# Fitting a nanobody to a cupin protein

The target is a cupin domain-containing protein: MKIKYSFNEAFPFGWSGIKGWAYNSKGDFSGASAAVFEVDGAHGKVQTSLSDRIYYVIEGRGEFFVGKEVVPVRSTDVVIIPRDTEYDYKGEIKLFLVHTPAYDDEYEIRF

The starting binder is a nanobody (VHH): QVQLQESGGGLVQPGGSLRLSCAASGTTVSSKSMGWYRQAPGKERELVASIFSSGSINYAESVEGRFTISRDNVKNTLYLQMNSLKPEDTAMYYCRDYSDGSWGQGTQVTVSS

Modelled complex:
């Protein structure tokens, strides 16, 4: 089993104000997947029926919108978003994200 | 049961061009996150170009301006147009369905004078 995932092989993606790098796919390891985001803007509201999400704020600050709650965040904070929960975020933030189980786009709902 | 078949590699002189193709079955190229990777002997595999399911495109710095990723949704095929090829582009090139994690068998590109 592959243990180390380097930035050079991470899968880059993004949209306006968002840059992301996905380290592993569900085919690599189905138990969890990891990604890093650089944010200057808003994510866009989403929900998944598959994975819980754990965010760690590497640096910066912003707000998460989880269900109806507005949650201010700053460097070193952790935000846990259970599956089946609509959320969004905005700010100038660098984030680490884990999905458990691994991310699967098939289960993603975008609004 | 995603299957990916790369083609279009070969021997080319520096400054030349090649177009790689990745024919896919068991997945839909237009709706999946897809990418081209390469691995040179003795080096780690690296991402060369990606196209996210939303259509967003990214390139490795070493190939920006020279390589172009694209897809043909009718043929269900991912492409990599490689221009201004250099000896350091010599590698085995792999297509990947990142959403599924599947890899192709690879196609060799050799840039040599």

The site centers on the target's Phe11, Pro12 and Phe13, a nonpolar stretch of strand. It is flanked by Lys4, Asn8 and Glu9, and by Ala22 and a polar loop running from Asn24 to Asp28. Numbering is sequential along each chain, not by an antibody scheme.

The binder initially covers the strand with Ser33 from CDR1, Ser50, Phe52 and Asn58 from CDR2, and Tyr98 from CDR3. Its Glu44 and Arg96 form salt bridges with target Lys4 and Asp28, respectively.

All structures and outcomes here are computed, and none has been measured. Each mutant is built on, and compared with, the best design so far, called the template.

## Mutant 1: Y98H and D100E

In a word, the prediction for Y98H with D100E is "better". The smaller His98 keeps contact with target Phe11 and Ser25, trading tyrosine's hydrogen bonds to the Ala22 and Asn24 backbone for a backbone hydrogen bond with Ser25. Glu100, one carbon longer than aspartate, reaches target Lys26 for a salt bridge. Either change could be responsible, and both enter the template.

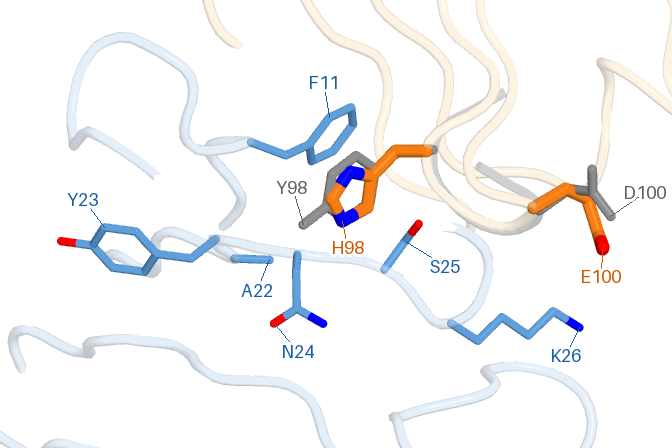
Y98H and D100E near target Phe11, Ser25 and Lys26, with old side chains in gray, new ones in orange and target residues in blue. Dashes in these pictures mark polar contacts in a single prediction; the description keeps to bonds found in a majority of the models.

## Mutant 2: S33N and M34R

As a result of S33N and M34R, predicted affinity decreases. Asn33 rests against target Phe11 as serine did, and binder position 34 only grazes that ring before and after. The contacts leave the decline unexplained, and the template stays.

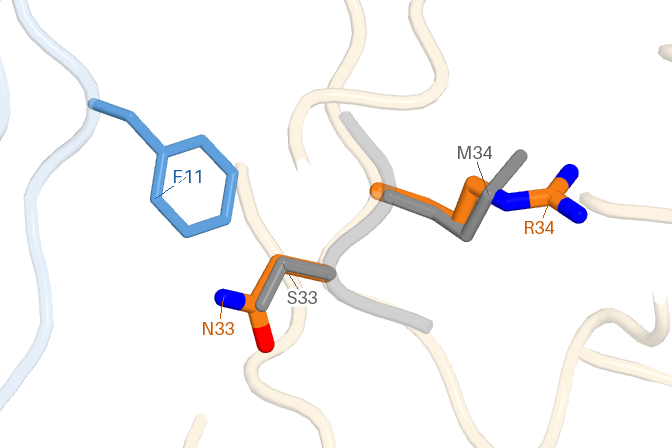
S33N and M34R beside target Phe11.

## Mutant 3: S99D

S99D: essentially no difference in predicted binding. Asp99 only brushes the target loop. Binder Arg45 gains a salt bridge with target Glu9 while binder Glu100 loses its bridge with Lys26, so the two effects may cancel. The change is not kept.

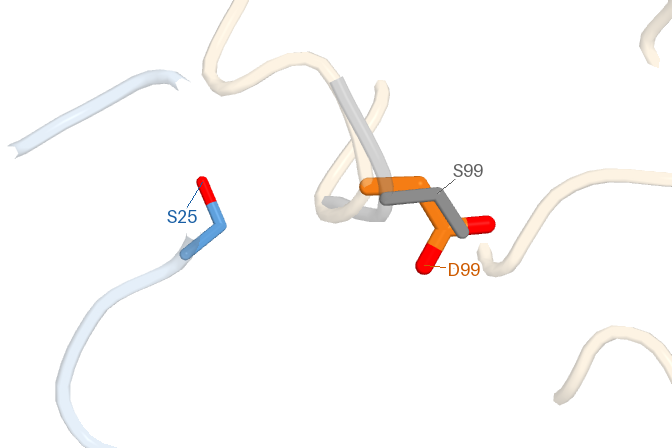
S99D beside target Ser25.

## Mutant 4: S33R, S50D and S56Y

The binder bearing S33R, S50D and S56Y is predicted to stick far worse than the template. It cannot be placed reliably on the target, so its contacts are unknown. Binder Ser33 and Ser50 both lie against target Phe11 in the template, where burying a charge may be costly.

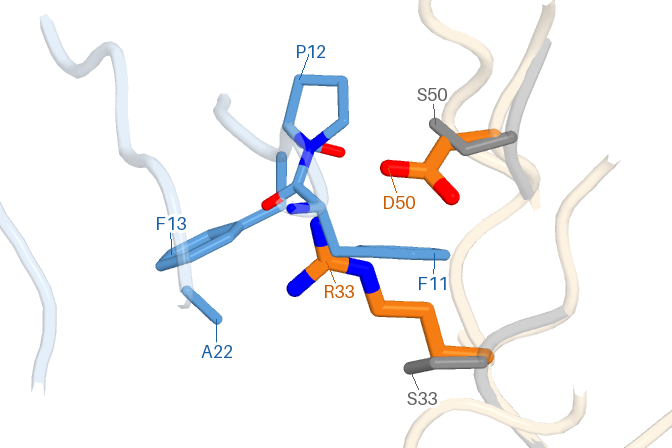
S33R and S50D laid onto the template's pose, near target Phe11, Pro12, Phe13 and Ala22.

## Mutant 5: S33N and S53A

Under S33N and S53A, modelled binding is worse. Asn33 still meets target Phe11, while Ala53 gives up serine's faint contact with target Asp105. Binder Asn58 loses a hydrogen bond to the target's Pro12 backbone, and His98 loses its packing against Ser25. Those losses may matter, but neither change is tested alone.

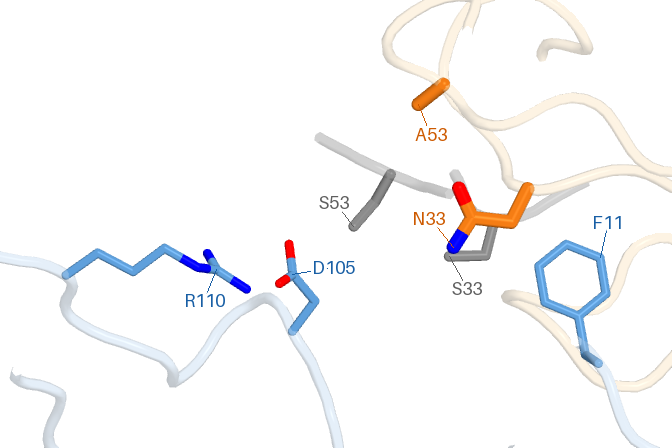
S33N and S53A with target Phe11, Asp105 and Arg110.

## Mutant 6: F52T

With F52T in place, the target is predicted to be engaged far better than by the template. Thr52 touches target Phe11 and Phe13 just as phenylalanine did, so a compact side chain may fit these rings with less crowding. Binder Arg45 gains a salt bridge with target Glu9, although that brought no net gain in mutant 3. The Asn58 and His98 contacts lost in mutant 5 go here too, so they seem dispensable. F52T joins the template.

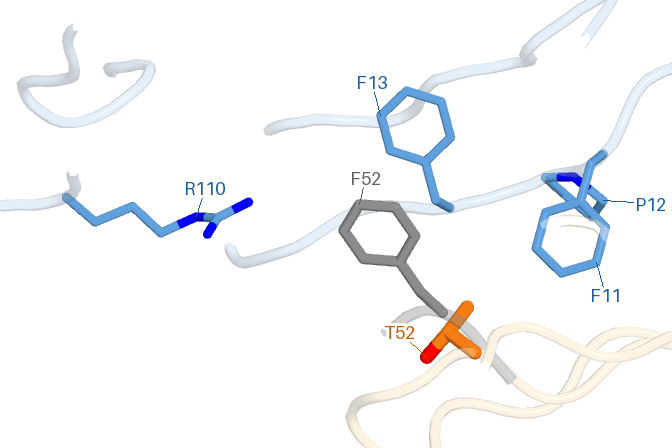
F52T with target Phe11, Pro12, Phe13 and Arg110.

## Mutant 7: S33N, S50N and S99D

If I had to sum up the prediction for S33N, S50N and S99D in a word, it'd be "better". Asn33 stays on target Phe11. Asn50 keeps serine's contact with that ring, adds target Pro12 and hydrogen bonds to its backbone, a job suited to a neutral amide. Asp99 gains a backbone hydrogen bond with target Ser25, and binder His98 settles against Asn24 and Ser25, though Glu100 loses its salt bridge.

S50N is the only change not seen before, but the template has moved on, so credit cannot be assigned. All three are carried forward.

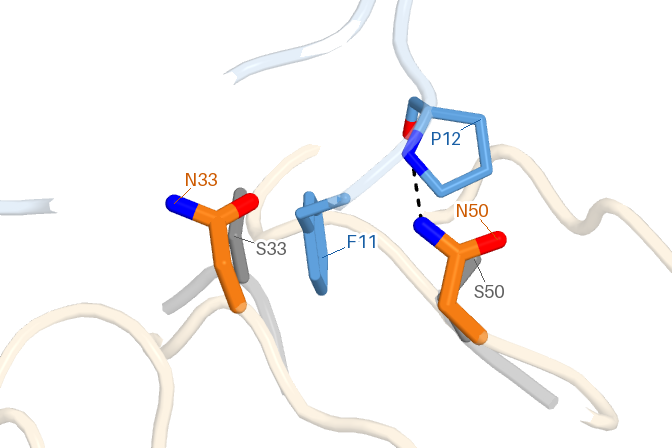
S50N and S33N beside target Phe11 and Pro12.

## Mutant 8: N50K and G101S

As a result of N50K and G101S, expected affinity falls sharply, and no dependable complex emerges. Lysine puts a long, charged chain where Asn50 fits against target Phe11 and Pro12, while Ser101 adds a side chain close to the target loop. Either could spoil the fit.

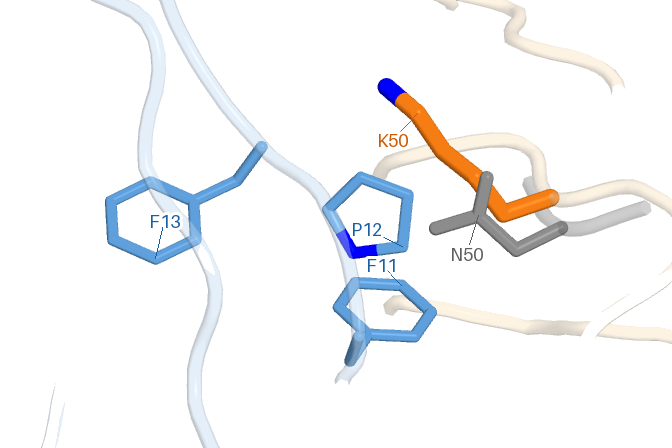
N50K with target Phe11, Pro12 and Phe13.

## Mutant 9: H98I and G101H

H98I with G101H: a far worse binder, by prediction. Its placement is too uncertain to read contacts from. Branched isoleucine may fit poorly where His98 meets target Phe11, Asn24 and Ser25, or a ring in place of binder Gly101 may crowd the target loop.

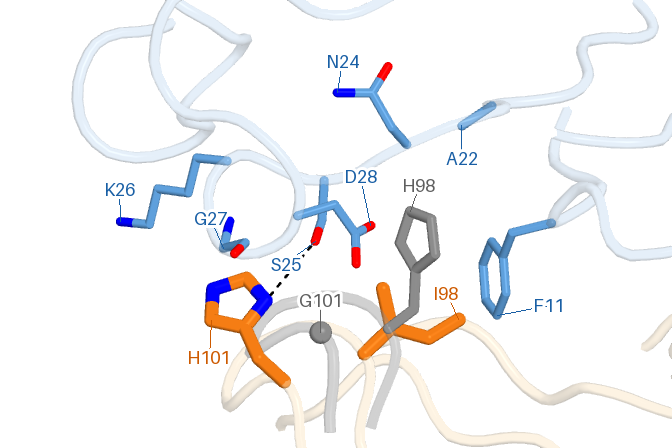
H98I and G101H with target Phe11, Ala22 and Asn24 through Asp28.

## Mutant 10: N33Q and H98M

The binder bearing N33Q and H98M is expected to hold the target far less well than the template does. Gln33 still touches target Phe11, and Met98 keeps histidine's contacts and even adds target Ala22. However, binder Asp99 loses its hydrogen bond with Ser25, and Arg45 packs less against Glu9. The longer side chains may shift the interface, though the contacts hardly explain so large a drop.

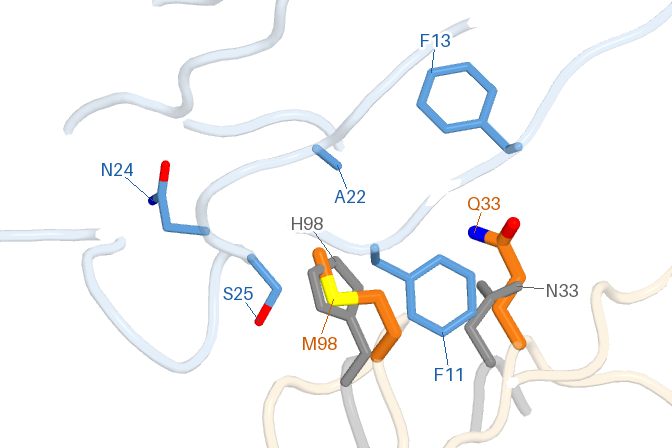
H98M and N33Q with target Phe11, Phe13, Ala22, Asn24 and Ser25.

## Mutant 11: M34A and R96E

Under M34A and R96E, computed binding is worse. Binder position 34 remains marginal to the interface. Glu96 hydrogen bonds to target Ser25, but replaces arginine's salt bridge to target Asp28 with two neighboring negative charges. Repulsion is a plausible cause, although M34A may contribute.

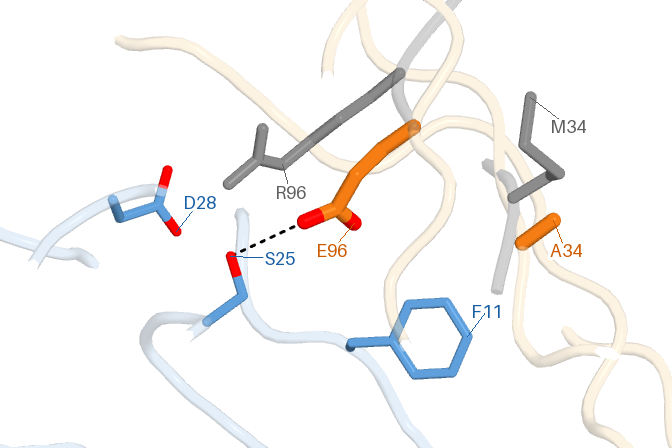
R96E and M34A with target Phe11, Ser25 and Asp28.

## Mutant 12: N58F

With N58F in place, the target is predicted to be engaged about as well as by the template. Phe58 keeps asparagine's contact with target Pro12 and extends to Phe13. The extra nonpolar contact brings no clear benefit, so the template retains Asn58.

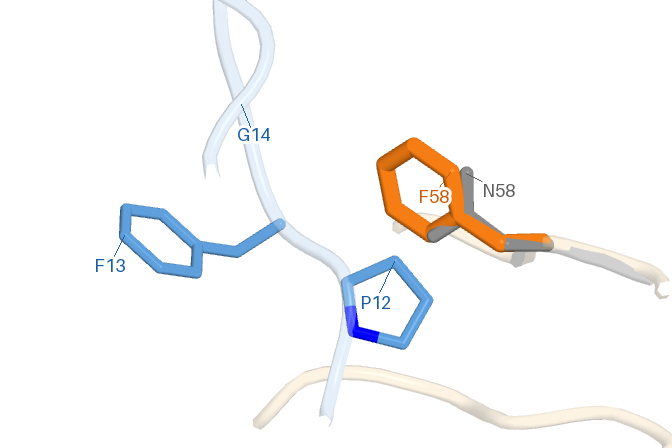
N58F beside target Pro12, Phe13 and Gly14.

## Mutant 13: N50D and G101R

Summed up briefly, the prediction for N50D with G101R is "far worse". No trustworthy binding position is found. Aspartate resembles Asn50 in shape, but is charged and cannot donate the hydrogen bond to the target's Pro12 backbone. Arg101 might attract target Asp28, yet may be too bulky for the space around glycine.

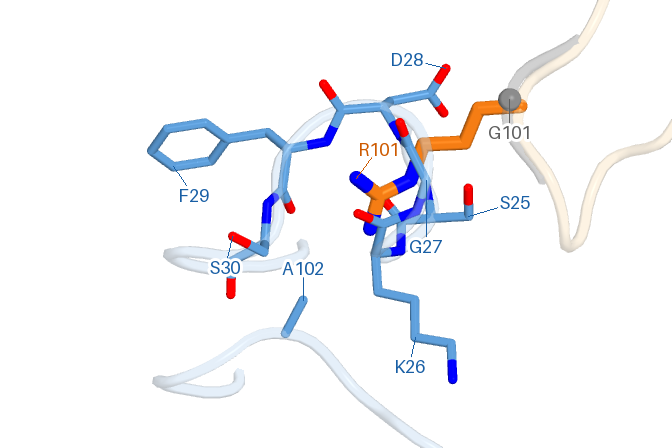
G101R laid onto the template's pose, near target Ser25 through Ser30 and Ala102.

## Mutant 14: G35D

As a result of G35D, predicted affinity drops steeply. Binder Gly35 scarcely reaches target Phe11, whereas Asp35 presses against it. Binder Tyr37 gains a hydrogen bond to the target's Glu9 backbone, but Arg45 and His98 each lose some packing. The likely problem is a carboxylate giving up water to sit against a nonpolar ring.

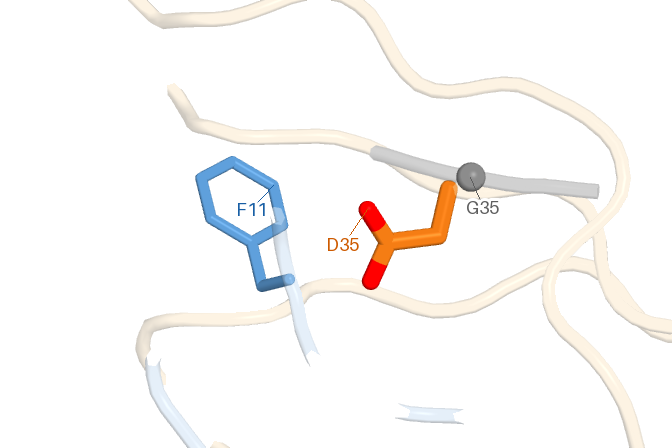
G35D beside target Phe11.

## Mutant 15: N50I, N58T and D99G

N50I, N58T and D99G: a much weaker predicted binder, with no reliable model of the complex. Isoleucine's side chain cannot replace the hydrogen bond from Asn50 to target Pro12, and glycine may loosen CDR3 near target Ser25. Their effects cannot be separated from each other or from N58T.

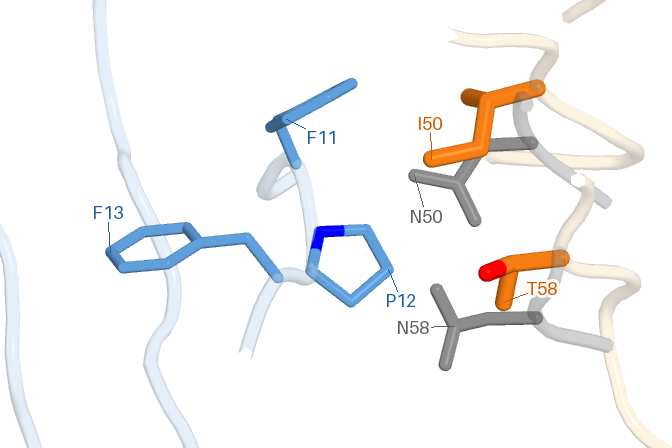
N50I and N58T with target Phe11, Pro12 and Phe13.

## Mutant 16: H98R and D99N

The binder bearing H98R and D99N is predicted to stick worse than the template. Arg98 stays on target Phe11 but no longer nestles against Asn24 and Ser25. Asn99 trades the hydrogen bond with target Ser25 for contact with Lys26. Farther away, binder Tyr37 and Arg45 lose their hold on target Glu9, suggesting that both flanks are disturbed.

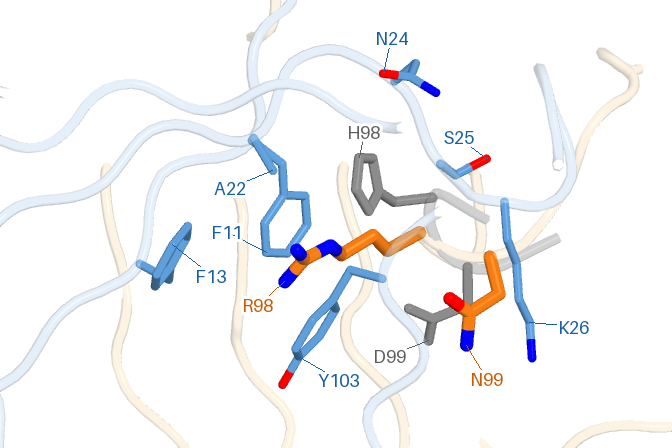
H98R and D99N near target Phe11, Asn24, Ser25 and Lys26.

## Mutant 17: N33A, T52I and H98L

Under N33A, T52I and H98L, modelled binding is far worse. Ala33 and Ile52 both lose target Phe11, as does the binder's unchanged Asn50. Leu98 keeps that ring but stops packing against target Asn24 and Ser25. Although all three new side chains are more hydrophobic, fewer residues close around Phe11, which may explain the decline.

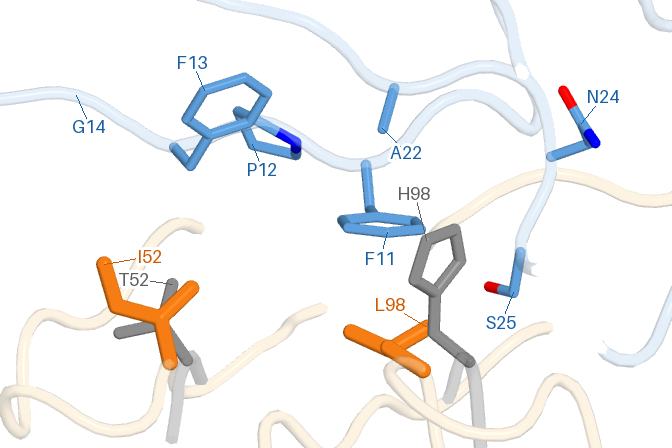
H98L and T52I near target Phe11, Phe13, Asn24 and Ser25.

## Mutant 18: R96K and H98S

With R96K and H98S in place, predicted engagement of the target roughly matches the template's. Lys96 preserves the salt bridge with target Asp28 and adds a hydrogen bond to Ser25. Ser98 packs less against the loop, but keeps target Phe11 and the backbone hydrogen bond with Ser25. New bonds from binder Glu100 to target Lys26 and Gly27 may compensate. The template is unchanged.

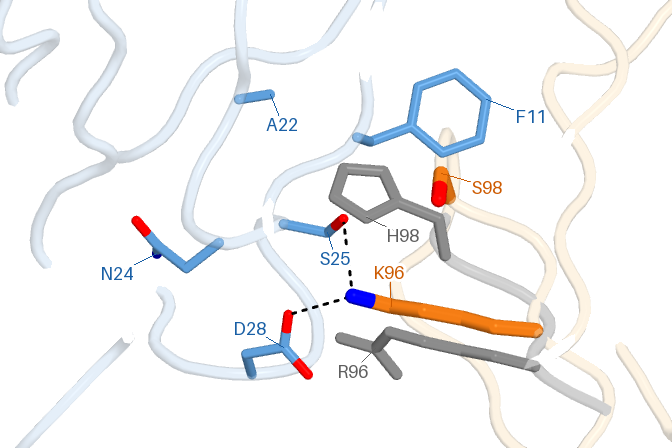
H98S and R96K with target Phe11, Ala22, Asn24, Ser25 and Asp28.

## Mutant 19: T52N, D99T and E100Q

The short verdict on T52N, D99T and E100Q is far worse predicted binding. Asn52 touches target Phe11 but misses Phe13, where threonine spans both. Thr99 loses the hydrogen bond with target Ser25, and Gln100, like the glutamate before it, only skims the loop. Either lost contact could contribute, and none of the changes is kept.

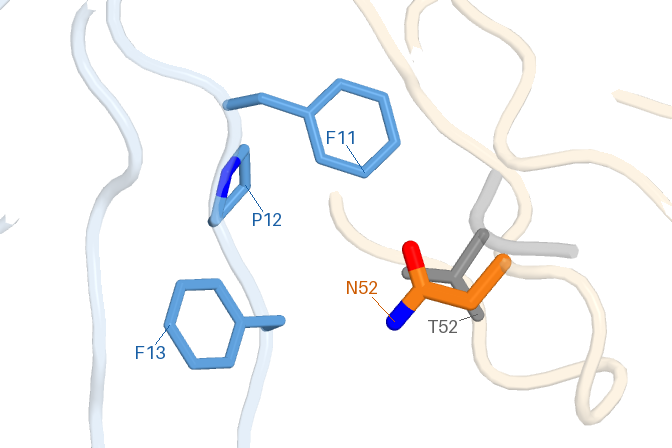
T52N with target Phe11, Pro12 and Phe13.

## The final design

The best design overall is mutant 7: QVQLQESGGGLVQPGGSLRLSCAASGTTVSSKNMGWYRQAPGKERELVANITSSGSINYAESVEGRFTISRDNVKNTLYLQMNSLKPEDTAMYYCRDHDEGSWGQGTQVTVSS

It carries S33N, S50N, F52T, Y98H, S99D and D100E. Its interface is modelled with confidence, and it is predicted to bind far better than the starting nanobody.

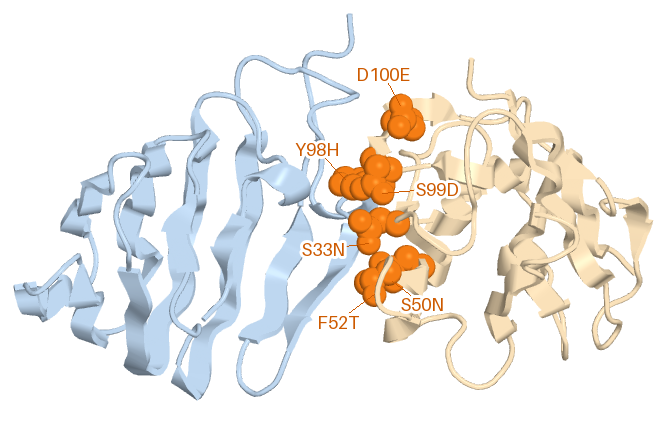
The final complex, with the target in pale blue, the binder in pale orange and side chains that differ from the start as orange spheres.

## What this target wants

The predictions favor compact, uncharged side chains around target Phe11, Pro12 and Phe13. The clearest single changes support threonine at binder position 52, where it touches both rings, and glycine over aspartate at 35. Evidence from combined changes supports Asn50, which hydrogen bonds to the target backbone, with Asn33 accommodated alongside it.

At the target's polar loop, they favor a positive charge at binder position 96, arginine or lysine, opposite Asp28. Histidine suits position 98, and serine is tolerated there together with Lys96. The binder's framework holds the other flank, with Glu44 on target Lys4, Tyr37 and Arg45 on Glu9, and Leu47 on Asn8 and Pro12, though no mutant tests these positions.

The predictions argue against pressing a charge onto target Phe11 or placing an acid opposite Asp28. Mutants that replace binder Gly101, or put isoleucine, leucine or methionine at 98, also fare badly, though always alongside other changes. Extra hydrophobic contact is not enough by itself: the favored design surrounds the target's rings with modest side chains while keeping its hydrogen bonds and matching the charges on either side.